# Minibinder design against a DUF86 domain-containing protein

Target, a DUF86 domain-containing protein from Oscillospiraceae: MRNCPNADIDVLRHILKYCSNIAELISRFGNDIEVFKTDLAFRDSVSMNILQIGELTGHLSEEYRQSTKSHMPWPAIKAMRNLFAHNYGQMNLSVIWSTATENIPQLKAFCEAEISKAAPENDNDEDIDI

Starting binder: QISPEEAAQEIVKEEEKRDLSPEQYEVAVQEAKLLLLLKFPGVDEDDPELQEALQIVRDFLDEKFQ

The predicted pose of the binder on its target:
Amino acid sequence: MRNCPNADIDVLRHILKYCSNIAELISRFGNDIEVFKTDLAFRDSVSMNILQIGELTGHLSEEYRQSTKSHMPWPAIKAMRNLFAHNYGQMNLSVIWSTATENIPQLKAFCEAEISKAAPENDNDEDIDI
Amino acid sequence: QISPEEAAQEIVKEEEKRDLSPEQYEVAVQEAKLLLLLKFPGVDEDDPELQEALQIVRDFLDEKFQ
């Protein structure tokens, strides 16, 4: 789909904000799974941001997901959303950690690339608002 | 280059190290599903080879919780 509706790009801007929050949390607390396992604030903050990302990916249009399926593992993202939405309190902390440190950076890069392609060269840098 | 079946067996090896309870059965299956879908990004949830791989995880959990 060559015309990426403003709605899908706006969703990606919001997803990017939460991805950036996770990157900042890792920088603040440290890239150390043992800190993650013992620090409730770190753990709950990362998980809340992943949950928000999961909810937001559900707002992307089917057309957009089809047009980008060669670049994003949408079945995996759907599985992530469902897992975090229904099972957060019982999840293996190592799975949360690998999602935050390995998969979220990939999603962040995807959002950045897509937003950059959609923006006019010199006049579109809107703050994310939900 | 491993198959979904081999990846599932690696997941089972990691699950053997955990102190899982029966209430965690379905969470463990869904975590395995996420891990497999991330490792094999061209695969849909309905893919027969993925479902066979998930069955390896379920068989392990069934045996564990008998």

All structures and binding effects described here come from computational prediction, and none from an experiment.

1. E31Q with L35I gives a predicted loss relative to the starting design. In the binder's second helix, Q31 does what E31 did, packing against the target's L83, N92 and V95 and hydrogen bonding to the N92 backbone. L35 only grazed target V95, and I35 has no stable contact. Binder E45 picks up a salt bridge with target K78. These contacts do not account for the loss. The missing charge at 31 or a β-branched residue within the helix could be responsible, and the start remains the current lead.

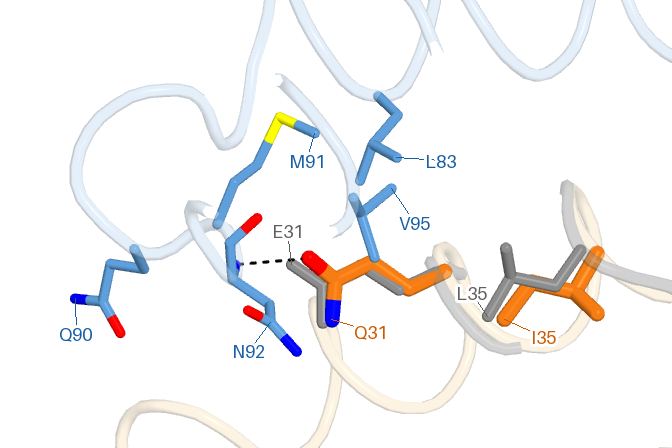
E31Q and L35I beside target L83, Q90, M91, N92 and V95, with old side chains in gray, new ones in orange and target residues in blue. Throughout, dashed lines are the polar contacts of just the one model drawn; only those that persist from model to model count as bonds in the text.

2. Q24F, L38M and D44S together leave predicted affinity about the same. On the second helix, F24 rests against target Q90, which the glutamine hardly reached. M38 keeps the leucine's contact with target N103 but trades A76 for S98. In the following loop, S44 is as marginal to target P75 as D44 was. One flexible hydrophobic side chain seems able to stand in for another at 38, and none of the mutations is kept.

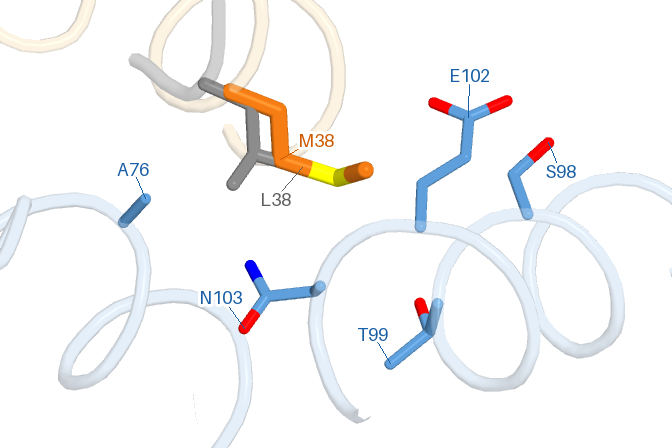
L38M with target A76, S98, T99, E102 and N103.

3. The mutant E23Q, L37Y, D44E ranks far worse than the current lead. Position 23 stays at the fringe of target Q90, and Y37 lies on target P75 and A76 just as the leucine did. E44 forms a salt bridge with target K69, while binder Q30 and E45 gain packing on target L83 and P75. The added contacts leave the result unexplained. One possibility is that a large, rigid ring sits poorly on the small proline and alanine side chains.

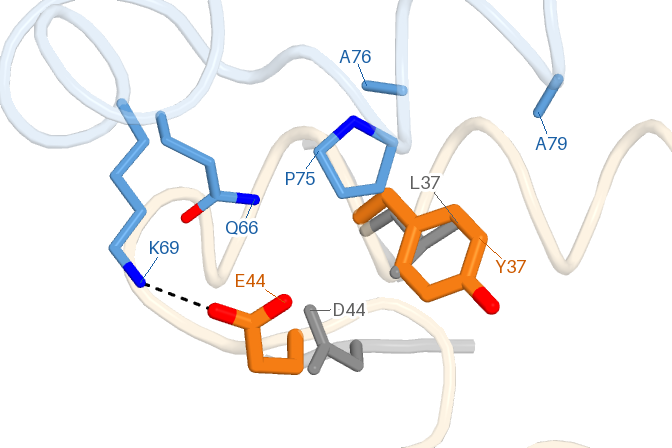
L37Y and D44E with target Q66, K69, P75, A76 and A79.

4. Combining R18D, E31W and P41F brings a large predicted loss. The mutant has no reliable placement on the target, so only the old contacts can be read. Loop residue R18 lay against target N92, E31 both packed there and bonded to the backbone, and loop residue P41 brushed target P73. Tryptophan is much bulkier than glutamate and cannot accept that hydrogen bond, while aspartate shortens position 18 and reverses its charge. Disruption around N92 is a plausible cause, though P41F may contribute.

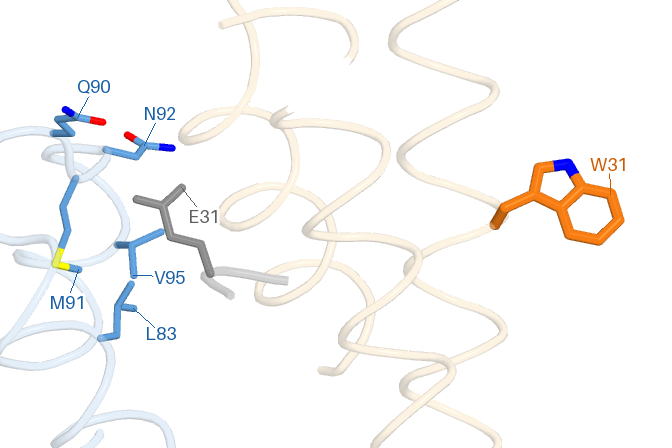
E31W, overlaid on the earlier design's pose, with target L83, Q90, M91, N92 and V95.

5. With L38W and E45Y, the binder outperforms the current lead in silico. L38 touched target A76 and N103, and the broad indole of W38 keeps both while adding M72, P73 and I77. In the loop, E45 only skimmed target P75, K78 and A79, whereas Y45 packs on all three and hydrogen bonds to N82. Both rings probably help by covering nonpolar surface that the smaller residues left open, although their shares cannot be separated. This mutant becomes the current lead.

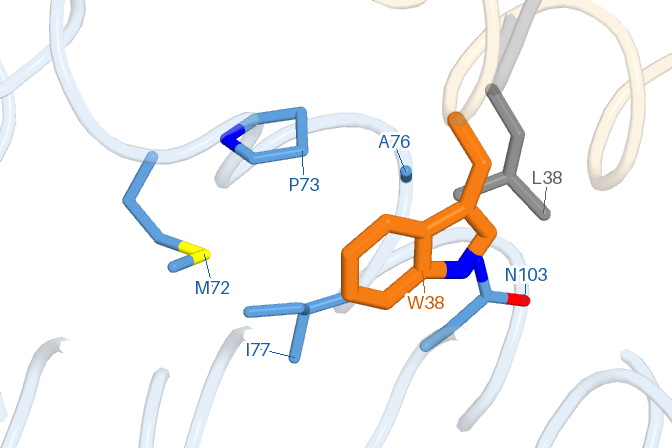
L38W with target M72, P73, A76, I77 and N103.

6. Predicted affinity is much lower with E23F, L37F and P41F. F23 remains barely within reach of target Q90. F37 holds on to target A76 but loses P75, and F41 extends the proline's contact with target P73 to S70 and H71. Binder Q30 gains target L83, and W38 gains a hydrogen bond to target Q106. Against that, binder L34 lets go of target A79, and Y45 of P75 and K78. The new rings may pry the binder off the P75 to A79 stretch, and removing the proline may also loosen the loop.

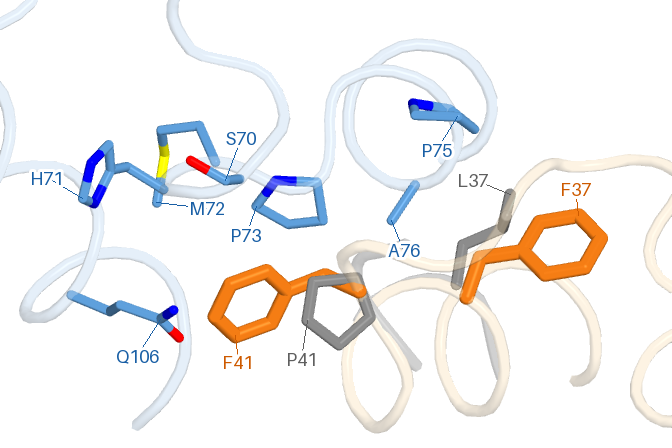
P41F and L37F with target S70, H71, M72, P73, P75, A76 and Q106.

7. R18I, L34I and P41E underperform in silico by a wide margin. I18 and E41 no longer hold target N92 and P73, respectively. In the middle of the second helix, L34 covered target A79, M80 and L83, and I34 exchanges L83 for A76. Binder Q30 moves onto L83, but E31 loses its packing on L83 and N92, and L37 comes off target P75. Contacts thin at both ends of the interface and change at its centre, which fits the loss without singling out one mutation.

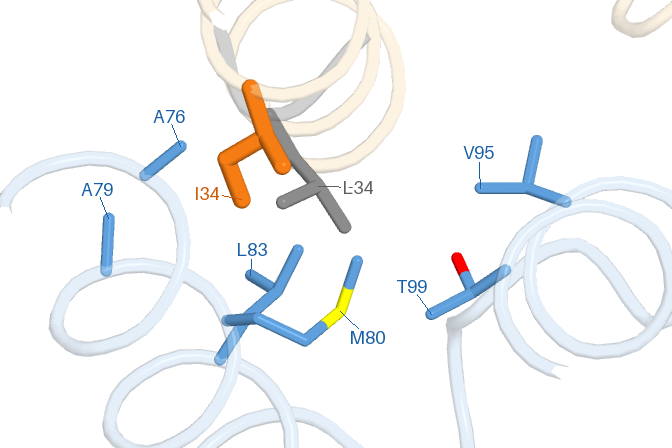
L34I with target A76, A79, M80, L83, V95 and T99.

8. Q30S, P41T and Y45F rank far worse, and the prediction finds no dependable binding mode. In the current lead, Q30 on the second helix only brushes target L83, P41 packs on target P73, and Y45 bonds to target N82. Phenylalanine keeps the ring at 45 but lacks the hydroxyl for that bond. Threonine lacks the backbone restraint of proline. Either loop mutation could underlie the loss, and Q30S is not ruled out.

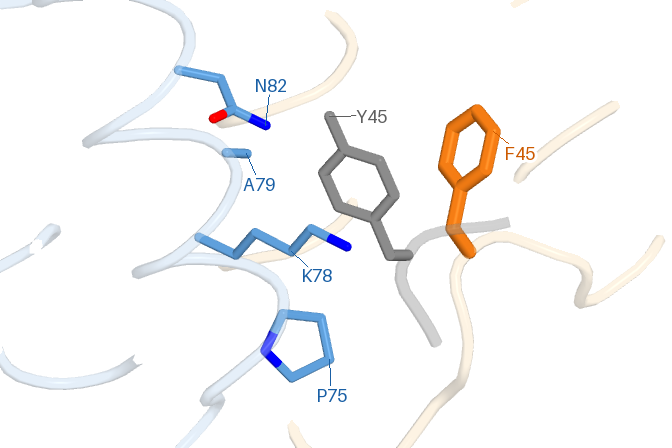
Y45F, overlaid on the earlier design's pose, with target P75, K78, A79 and N82.

9. A large predicted loss follows from W38S and Y45E. Both aromatic side chains gained in mutant 5 are gone, and the binder cannot be placed with confidence. Because E45 is the original residue, this sequence differs from the starting design only in having serine for leucine at 38. The start does have a defined interface, which suggests that a small polar residue is too little for the target surface around A76 and N103.

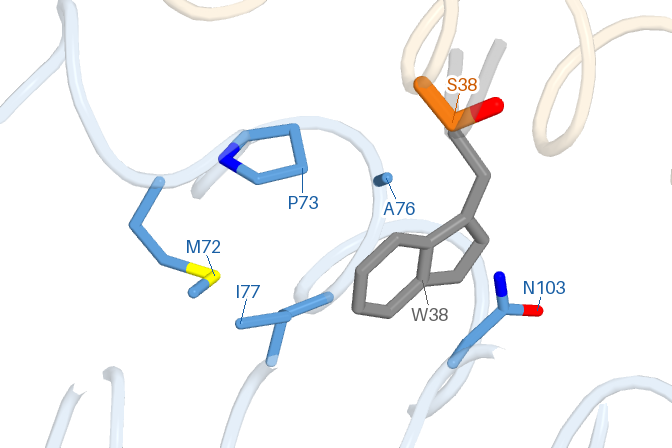
W38S, overlaid on the earlier design's pose, with target M72, P73, A76, I77 and N103.

10. The mutant R18Q, Y45E, I56V also falls far behind the current lead in silico. Its position on the target is uncertain even though W38 is present. The mutations replace the arginine that met target N92 and the tyrosine that met P75, K78, A79 and N82. I56, in the third helix, had no lasting target contact, so any effect of the smaller valine would probably act through the binder's own fold.

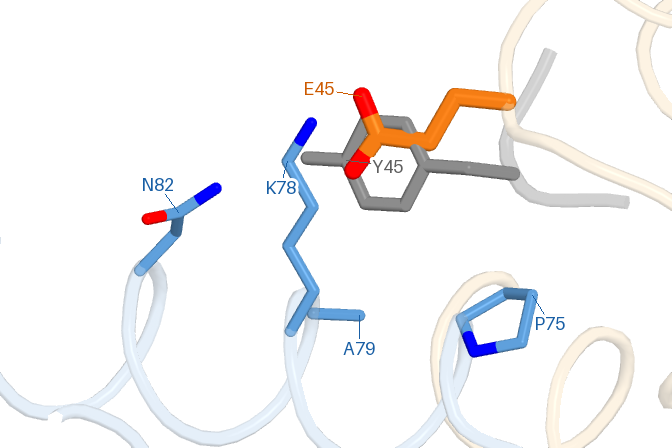
Y45E, overlaid on the earlier design's pose, with target P75, K78, A79 and N82.

11. When R18Q and Y45E are joined by Q30G, predicted affinity is again much lower. No trustworthy complex emerges. Q30 offered little more than a glancing contact with target L83, although glycine can destabilize a helix. This mutant shares R18Q and Y45E with the previous one, so suspicion falls on that pair, which alters contacts at opposite ends of the interface.

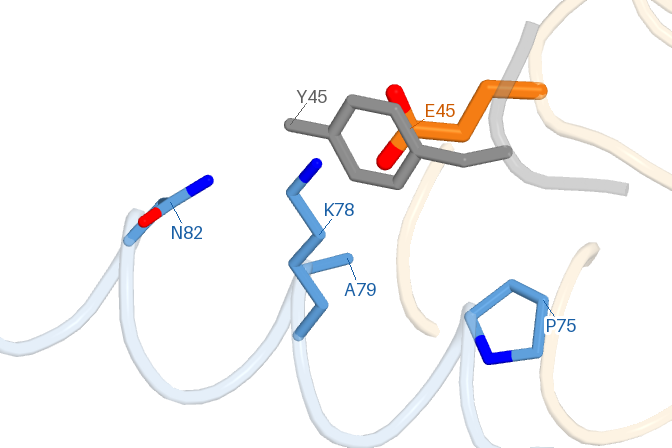
Y45E, superimposed on the earlier design's pose, with target P75, K78, A79 and N82.

12. E23Y with P41G produces a large predicted loss. Y23 now packs on target Q90, which the glutamate scarcely touched, but G41 retains only a trace of the proline's contact with target P73. Further along the loop, Y45 loses target K78 and A79 and its hydrogen bond to N82. A likely reading is that proline shapes the loop and glycine lets it wander. Phenylalanine, glutamate and threonine at 41 also appear only in much poorer mutants, though always alongside other mutations.

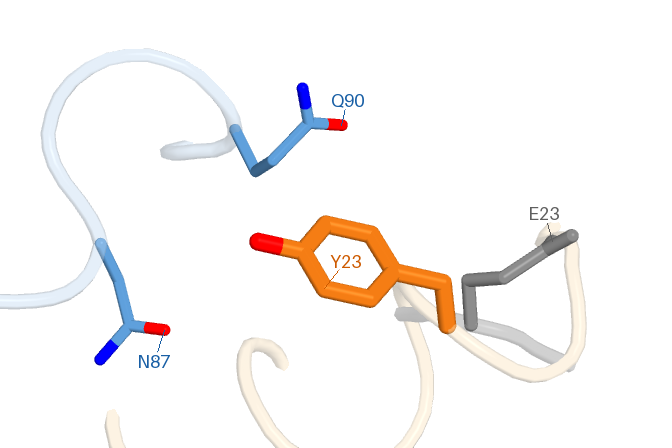
E23Y with target N87 and Q90.

13. Paired, E31F and W38S rank far worse than the current lead. The prediction does not settle on a bound arrangement. Phenylalanine cannot make the hydrogen bond from E31 to the target's N92 backbone, and serine cannot span the target patch of M72, P73, A76, I77 and N103. Mutant 9 already implicates W38S, so this result says little about F31 by itself.

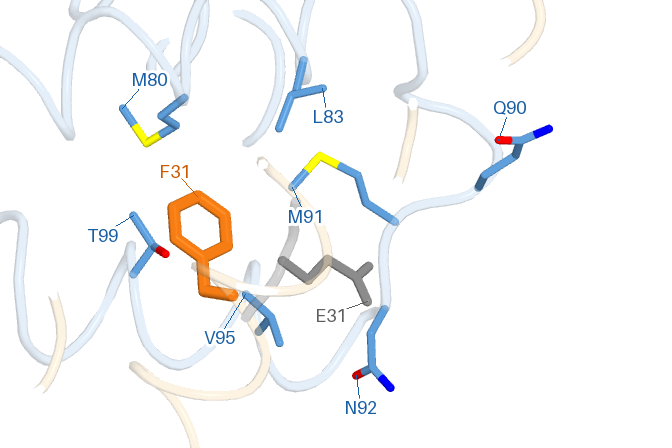
E31F with target M80, L83, Q90, M91, N92, V95 and T99.

14. R18E, E31D and W38Y together underperform heavily in silico. The new contacts are unknown because the modelled placement is unreliable. Aspartate keeps the charge at 31 but is one carbon shorter and may not reach the target's N92 backbone. E18 puts another acid near the same target residue, and tyrosine offers a smaller ring than tryptophan to the patch around target I77. Conserving charge at 31 and aromatic character at 38 is not enough in this combination.

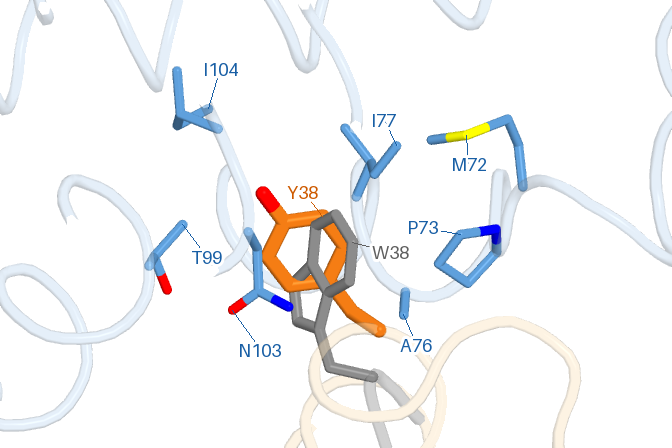
W38Y with target M72, P73, A76, I77, T99, N103 and I104.

15. K33L, V43L and D44E yield a predicted gain. K33, on the second helix, had no consistent target contact, and L33 packs against target A79. The loop residues at 43 and 44 only skim target P75, both before and after. Y45 gives up A79 and its hydrogen bond to target N82, so that bond appears dispensable here. A leucine against the alanine's methyl group is the most visible source of the gain, but the loop mutations could contribute. All three are carried forward into the new current lead.

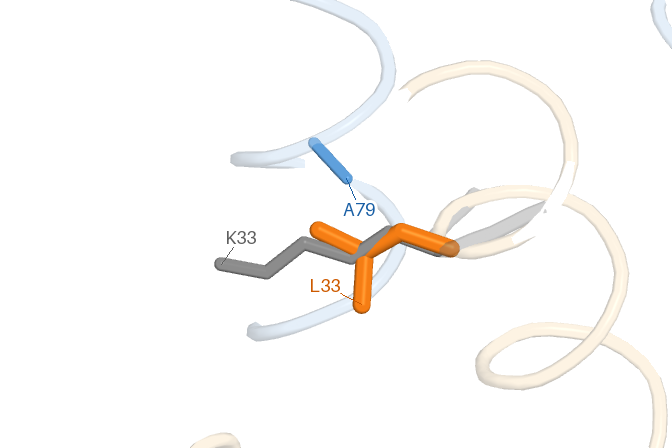
K33L with target A79.

16. Predicted affinity is essentially unchanged by R18Q, V27T and Q30G. Q18 hydrogen bonds to target N92 where the arginine packed. On the second helix, T27 has a shape close to valine's, keeping its packing on target N87, Q90 and M91 while adding hydrogen bonds to N87 and Q90. G30 remains peripheral to target L83. New polar bonds may merely replace bonds to water, which would explain the lack of benefit. The tolerance of R18Q and Q30G points toward Y45E as the problem in mutants 10 and 11, although the background differs. The current lead stays.

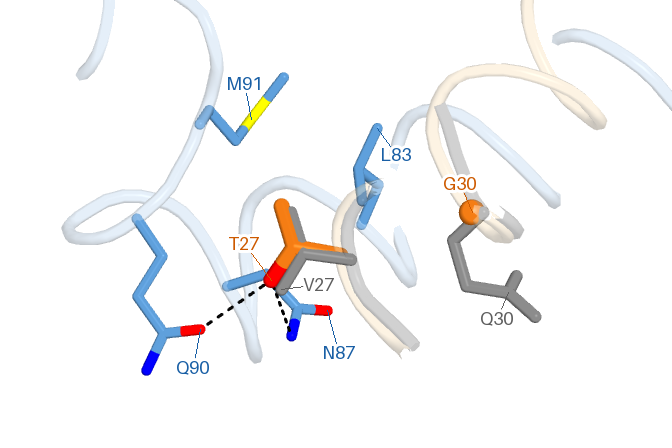
V27T and Q30G with target L83, N87, Q90 and M91.

17. The mutant S3T, Q9K, L34F ranks level with the current lead. Position 3, near the N terminus, and position 9, in the first helix, stay clear of the target. F34 keeps target M80 and L83, leaves A79, and reaches V95 and T99. Binder Q24 gains a hydrogen bond to the target's Q90 backbone, and W38 gains one to target Q106. There seems to be room for a ring in this hydrophobic region, but the combination offers no net advantage and is not adopted.

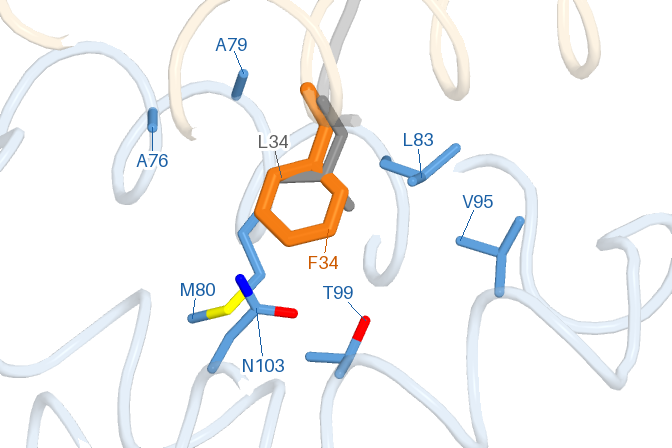
L34F with target A76, A79, M80, L83, V95, T99 and N103.

18. With E31F and L43F, predicted affinity is far lower. F31 keeps target L83 and V95 and adds F84, M91 and I96, but it loses N92 and the backbone hydrogen bond. F43 drops its faint contact with target P75. The binder shifts: R18 bonds to the target's Q90 backbone, Q24 packs on Q90 and L34 picks up A76. Meanwhile binder L33, L37 and W38 lose target A79, P75 and A76, respectively. The ring at 31 appears to gain local hydrophobic packing at the cost of the fit further along the helix.

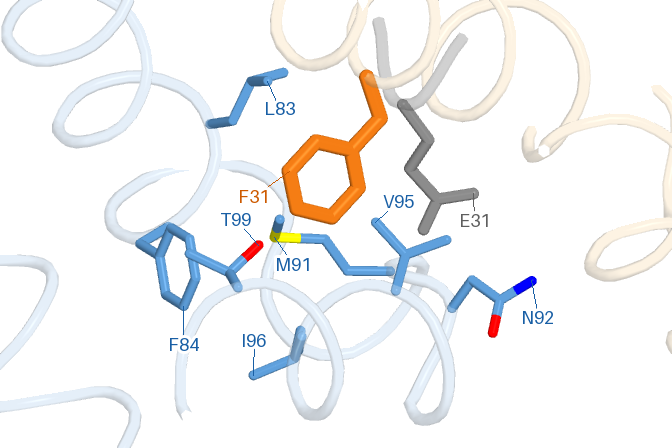
E31F with target L83, F84, M91, N92, V95, I96 and T99.

The best design overall is mutant 15, which carries K33L, L38W, V43L, D44E and E45Y. It outperforms the start in silico, and its interface is predicted with confidence.

Final sequence: QISPEEAAQEIVKEEEKRDLSPEQYEVAVQEALLLLLWKFPGLEYDDPELQEALQIVRDFLDEKFQ

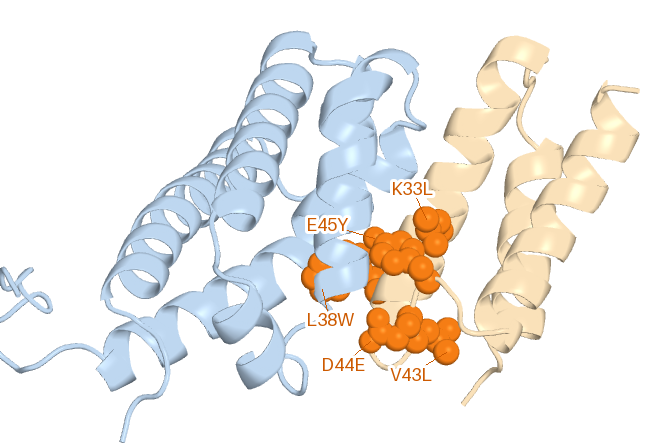
The final complex, with the target in pale blue, the binder in pale orange and side chains that differ from the start as orange spheres.

For this target, the predictions favor an interface carried by the binder's second helix, with a large hydrophobic residue at 38. Tryptophan is preferred, and in the final model it covers target P73, A76, I77, N103 and Q106. Leucines suit position 33 against target A79, position 34 against A79, M80 and L83, and position 37 against P75 and A76. Phenylalanine is tolerated at 34. At the other end, glutamate is favored at 31, where it bonds to the target's N92 backbone. Valine or threonine fits at 27 against target N87, Q90 and M91, and arginine or glutamine at 18 against N92.

In the loop after this helix, the predictions favor proline at 41, against target P73, and tyrosine at 45. Every mutant replacing Y45 ranks far worse, although it is not among the firm contacts of the final model. They disfavor serine at 38, aromatic rings at 31 or 37, acids at 18 and any of the tested substitutes for P41. Most of these preferences are inferred from mutations made in combination. Extra contacts at the edges, such as those with target Q90 or K69, bring no predicted gain in the mutants that make them.